Interviewer: What is the target, and where does the binder sit?

Designer: It is a putative AsnC-family transcriptional regulator from Alphaproteobacteria, possibly just one domain. The site is an exposed strand, a neighbouring helix and the loop between them. All structures and effects here are computed, with no lab measurement behind them.

Interviewer: The target sequence is MDRLDIRIVDILQRRGDLTHAELAEAVGSTPSTCLRRVRSLQKAGILTRNVFLADGAKLGRGLRAIITVTTKDYDLARRAAFAKSVGAEPAISYAYGVTGDLDAILIGNFRDMVEYQATCDRLFDGDKNITRYTTHFISETYKDDPAIPCDPALSGG

The starting minibinder, 73 residues long, is SRLLKKREFTLRTDSGELLRVKVEFFDRNGRVRVKITVEKESGKIITVTALKKNEEEAEKFVEEKLELLRRRR

Co-folded model of the target and the binder:
């Protein structure tokens, strides 16, 4: 990636709805150059998806939670089955396997305690491999920015 | 956080399962942190924590969680 690519990636992570003309003005280039660079960044997998983010509370899903999970055994087959189960749950937006004393961390947006409990029952209640799950309802958001900094050291030029 | 009060009891669900439940209330700068710990007969541990405006709202949260536990077995 060169300096122009870095600027494009940085801007589009925050303003993904820019036209190529608007992007070109913002980065000091031309629309045709920006079109080619964006396509190249997408083909390389550097820019993955372009989506709008929504306010969950305004969608009626103001009950946000972080759920930590501990298991007896976290082998490859059990991790794959768990990932499939989580992938089927629309209220769960993020799920990660983690290092340390926990095996996974999930983040969900729920309408209320009824939906939260039903989701946990489907995911965790019948799975004998899960020994503990702990829920922390989010009381305050200090930062919610999905943009990833582009390190200038990645610039080839 | 300072422990305000604590309750331990057994809850029988509609399906007949016995749950061991611990409810703890902590002071958090004039607000109340509530922690509910449930041990199922299988040995599985479920913990839920929440931060509520005051003790009354924390008790309402506990009542709601306990009712859901009782019915969802």

How do they meet?

Designer: The binder's fourth strand pairs with the target's strand from Thr131 to Phe137, while its helix lies against Met113, Val114, Gln117 and Asp121. Every residue we number above 100 is the target's; the rest are the binder's.

Interviewer: The start is our running best, and we begin with L51V and F61A. Leu51 rests on Ser139, and Phe61 on Met113 and Phe137. Keep this design or drop it?

Designer: Drop it; predicted binding suffers. Val51 only grazes Ser139, and Ala61 has no steady contact. Losing the ring's hydrophobic cover probably hurts, though both replacements may contribute.

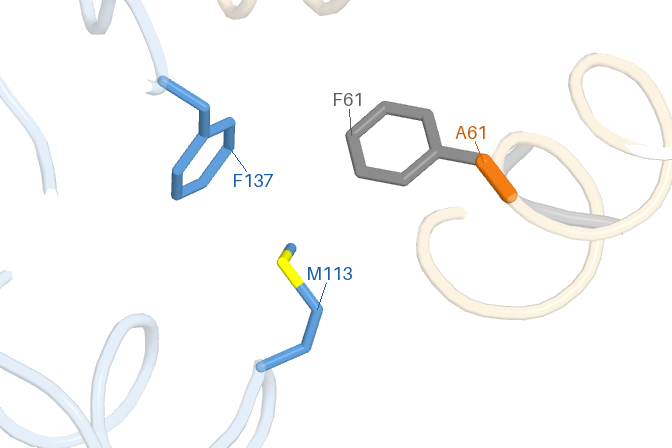
F61A beside Met113 and Phe137, with the old side chain gray, the new one orange and target residues blue. Here and below, any dashes link polar atoms that lie close in one sampled model; only those that persist from model to model count as bonds in the text.

Interviewer: Ile46 lies against Tyr133, and Val48 against Phe137. Will I46M with V48I engage the target more strongly?

Designer: No, about as strongly in the prediction. Both keep their partners, and Ile48 also reaches Tyr116. These positions seem to accept other hydrophobic shapes.

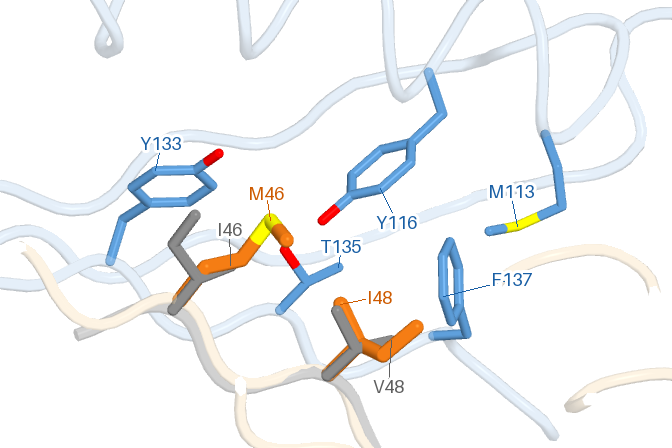
V48I and I46M near Tyr116, Tyr133 and Phe137.

Interviewer: F61P replaces the ring on Met113 and Phe137, and R72K changes Asp121's salt-bridge partner. Does that weaken the interaction?

Designer: Yes, it is predicted to. Lys72 bridges to both Asp121 and Asp125, but Pro61 loses touch with the target, and Thr49's backbone bond to Phe137 goes. Proline, which also strains helices, is the likelier culprit.

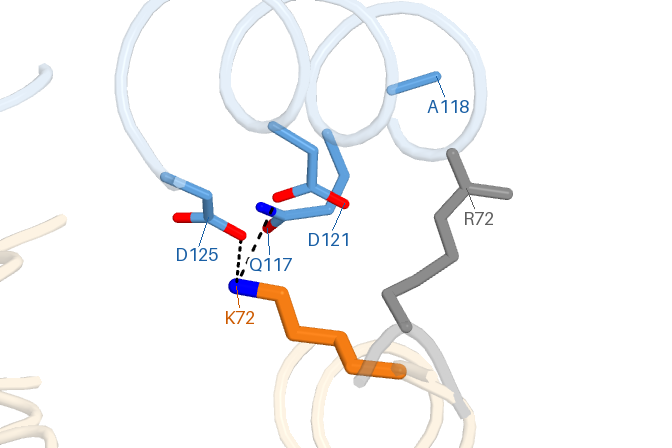
R72K near Asp121 and Asp125.

Interviewer: Would F61K with R72L, at those same contacts, be preferred over the running best?

Designer: No, the running best is predicted to bind far better. Lys61 merely brushes Met113 and Phe137, and Leu72 cannot form a salt bridge. A charge beside that hydrophobic patch is probably costly.

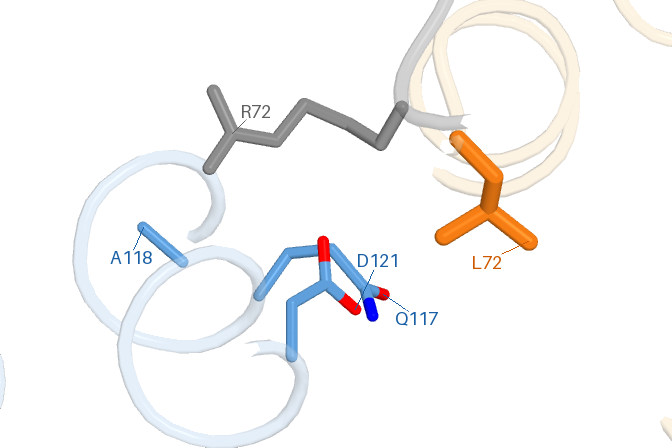
R72L near Gln117, Ala118 and Asp121.

Interviewer: Lys44 hydrogen-bonds to the backbone of Phe124, Asp125 and Asp127. Ile45 pairs with Thr131 and Tyr133 and leans on Arg132. How would you classify K44N with I45Q?

Designer: Strongly affinity-reducing, as modelled. Gln45 keeps the pairing and hydrogen-bonds to Arg132, but Asn44 trades its loop partners for Ile130 and Thr131. It seems too short to replace lysine's positive tip among those backbone oxygens.

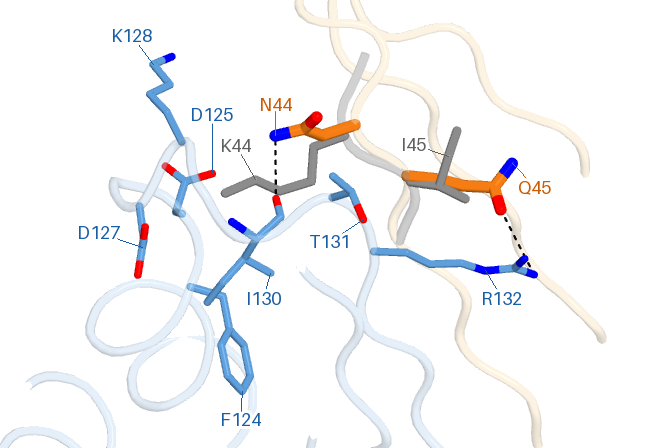
K44N and I45Q near Phe124, Asp125, Asp127, Ile130, Thr131 and Arg132.

Interviewer: L51I and F61M revisit the contacts with Ser139, Met113 and Phe137. Keep or drop?

Designer: Either way; predicted binding doesn't shift, so the running best stays. Ile51 holds Ser139, Met61 holds Phe137, and Lys65 now meets Met113. A sizeable hydrophobic side chain apparently suffices at 61.

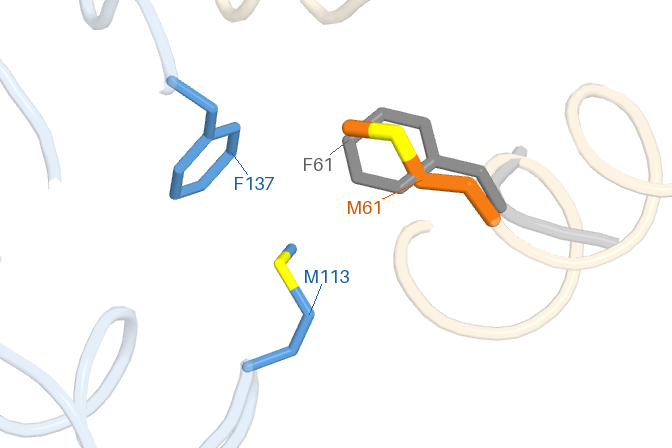
F61M beside Met113 and Phe137.

Interviewer: Leu68 nestles against Met113, Val114 and Gln117, and Arg72 pairs with Asp121. Will L68I with R72F engage more strongly?

Designer: No, less strongly by prediction. Ile68 keeps the same partners, while Phe72 gives up the salt bridge and rests on Val114. Either that exchange or isoleucine's poorer fit in helices could be responsible.

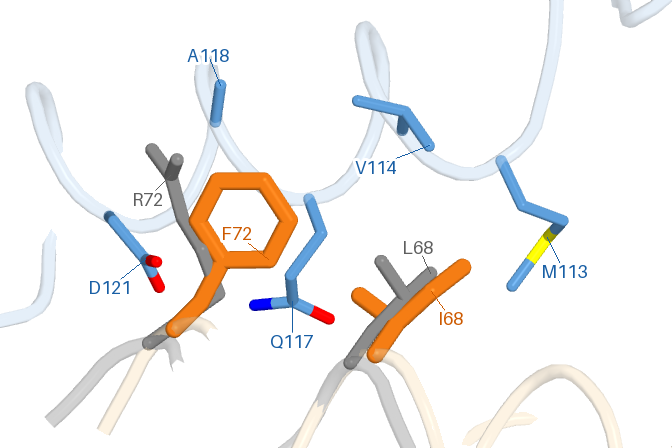
L68I and R72F near Met113, Val114, Gln117 and Asp121.

Interviewer: Thr47 pairs with Tyr133 and Thr135 and touches Thr134; Lys65 hydrogen-bonds to Gln117. Do T47E and K65Y weaken the interaction?

Designer: No, the modelled interaction tightens, and both carry forward into a new running best. Glu47 adds a salt bridge to Arg132 and a hydrogen bond to Thr134, while Tyr65 settles on Met113. Charge matching and extra packing could both help.

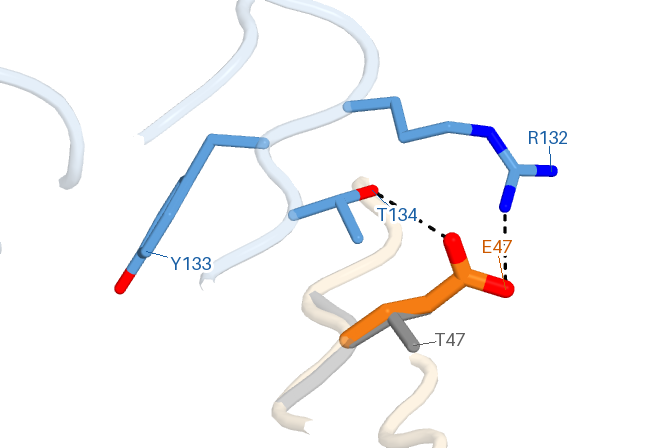
T47E beside Arg132, Tyr133 and Thr134.

Interviewer: Leu51 touches Ser139, and Arg72 now bridges to Asp121 and Asp125. Would L51H with R72E be preferred?

Designer: No; neither design is predicted to bind better. His51 hardly reaches Ser139, and Glu72 has no steady partner. The contacts don't explain that tolerance, but Arg72's bridges look dispensable here.

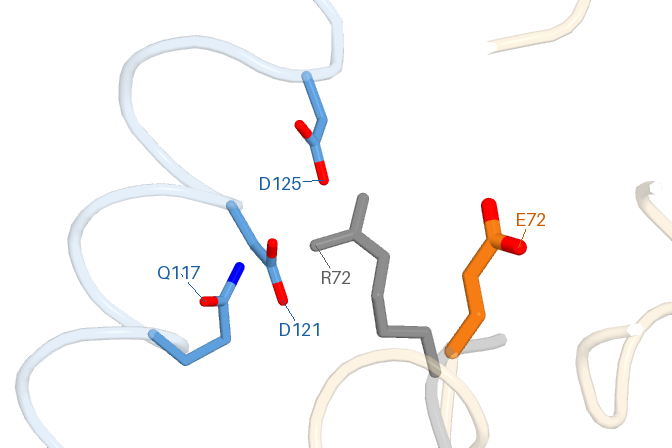
R72E near Gln117, Asp121 and Asp125.

Interviewer: Ile45 pairs with the target strand and leans on Arg132; Glu64 currently has no steady contact. Where do I45V and E64M fall?

Designer: Neutral for predicted affinity. Val45 preserves isoleucine's contacts, probably because both suit strands. Met64 reaches Met113 without evident benefit.

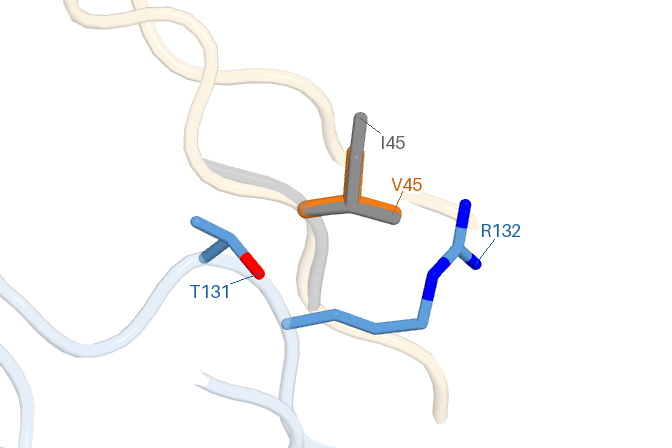
I45V beside Thr131 and Arg132.

Interviewer: Ile46 sits on Tyr133, and Glu47 engages Arg132 and Thr134. Would you keep I46T with E47R?

Designer: Drop it; predicted binding suffers badly. The backbone pairing survives, but Arg47 puts positive charge next to Arg132. Repulsion is a likely cause, although Thr46 also offers Tyr133 less hydrophobic surface.

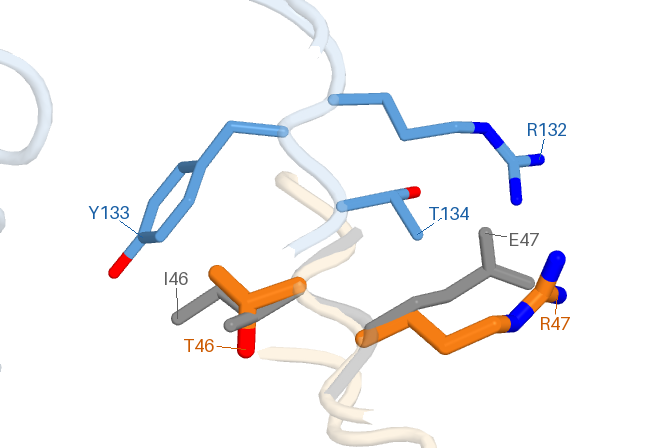
E47R and I46T near Arg132, Tyr133 and Thr134.

Interviewer: I45V returns beside Arg132, now with V48A at the Phe137 contact. Will this engage more strongly?

Designer: No, predicted strength is about the same. Val45 again keeps its contacts. Ala48 scarcely meets Phe137, but Ala50 now packs there, perhaps compensating.

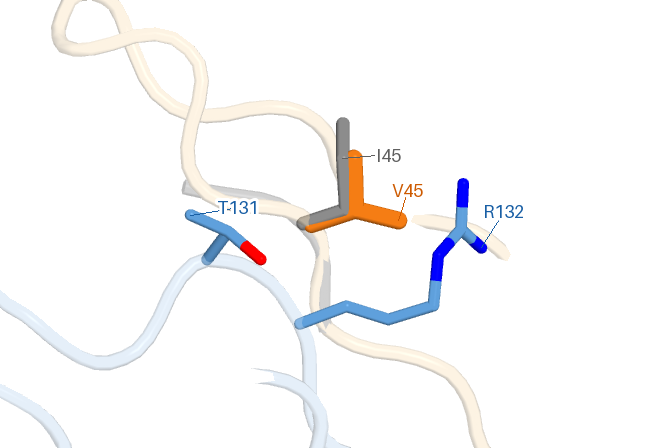
I45V next to Thr131 and Arg132.

Interviewer: Arg33 has no steady target contact, while Lys44 holds the loop backbone. Do R33N and K44R weaken things?

Designer: No, the computed interaction is essentially unaffected. Asn33 stays out of contact. Arg44 keeps the loop bonds, adding one to Ile130 and a salt bridge to Asp125. Either long, positive side chain seems adequate.

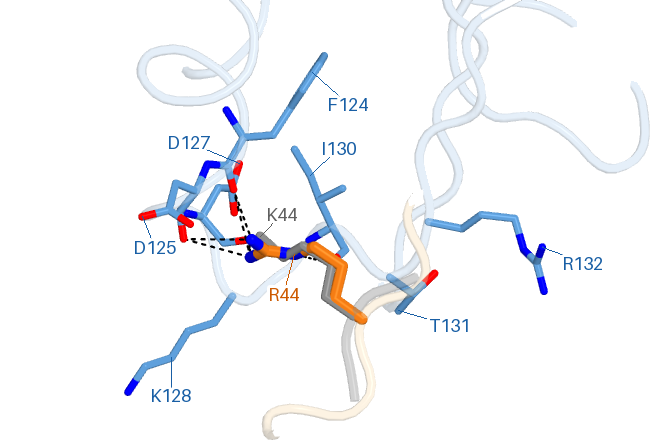
K44R near Phe124, Asp125, Asp127 and Ile130.

Interviewer: Glu47 has its salt bridge to Arg132, and Arg72 its bridges to Asp121 and Asp125. Is E47Q with R72K preferable?

Designer: No; the prediction favors neither. Lys72 retains its bridges, and Gln47 hydrogen-bonds to Arg132 and Thr134. That suggests position 47 can manage without a negative charge.

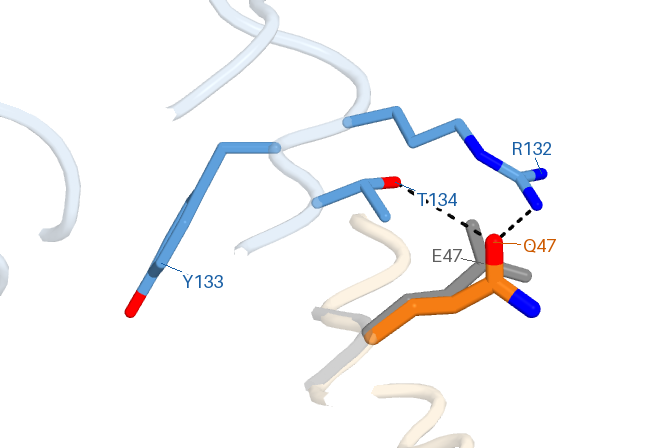
E47Q beside Arg132, Tyr133 and Thr134.

Interviewer: Thr49 pairs with Thr135 and Phe137, and Leu68 lies on Met113 and Val114. What class do T49I and L68N belong in?

Designer: Affinity-enhancing in the prediction, so both join the running best. Ile49 keeps the pairing and packs against His136. Asn68 hydrogen-bonds to Gln117, which Tyr65 now engages too. Better strand packing and a polar match are both plausible reasons.

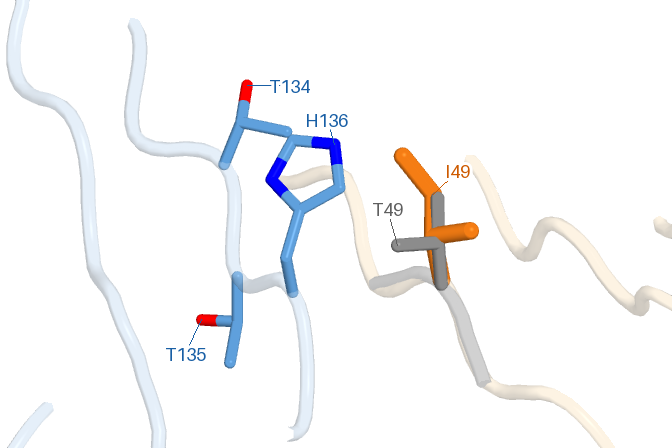
T49I beside Thr134, Thr135 and His136.

Interviewer: Glu64 now touches Met113, and Tyr65 contacts Met113 and Gln117. Keep or drop E64Q with Y65W?

Designer: Drop it; modelled binding declines. Trp65 retains tyrosine's contacts, while Gln64 leaves Met113. That explains little, since the earlier running best managed without that contact; tryptophan's bulk may matter.

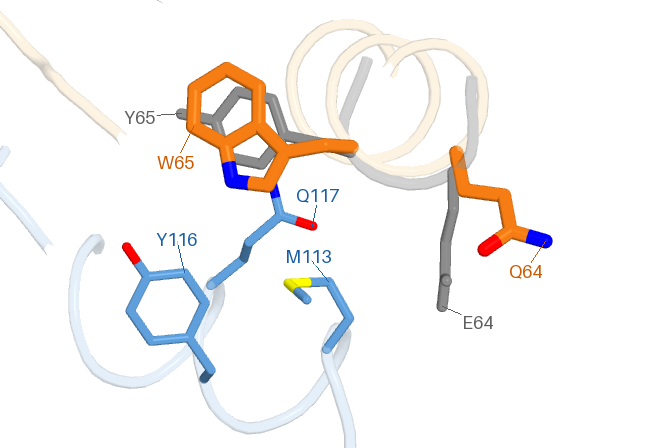
Y65W and E64Q near Met113, Tyr116 and Gln117.

Interviewer: Which design is best overall?

Designer: The one carrying T47E, T49I, K65Y and L68N. It has a confidently modelled interface and is predicted to bind far better than the start.

Its sequence is SRLLKKREFTLRTDSGELLRVKVEFFDRNGRVRVKITVEKESGKIIEVIALKKNEEEAEKFVEEYLENLRRRR

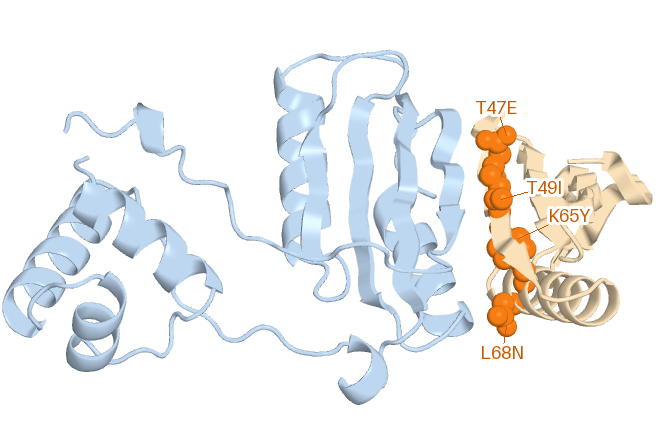
The final complex, with the target pale blue, the binder pale orange and side chains changed from the start as orange spheres.

Interviewer: So what does this target want?

Designer: The predictions favor backbone pairing through binder positions 45, 47 and 49, with lysine or arginine at 44 holding the target's loop. They favor glutamate or glutamine at 47 facing Arg132, and hydrophobic residues at 46 and 49. On the binder's helix, they favor phenylalanine or methionine at 61 against Phe137, tyrosine at 65 on Met113, and asparagine at 68 facing Gln117. Positions 48, 51 and 72 look more forgiving.

Because replacements come in pairs, individual credit and blame remain inferences. With that caution, the predictions argue against a short side chain at 44, positive charge at 47, alanine, proline or lysine at 61, and possibly tryptophan at 65 or hydrophobic residues at 72.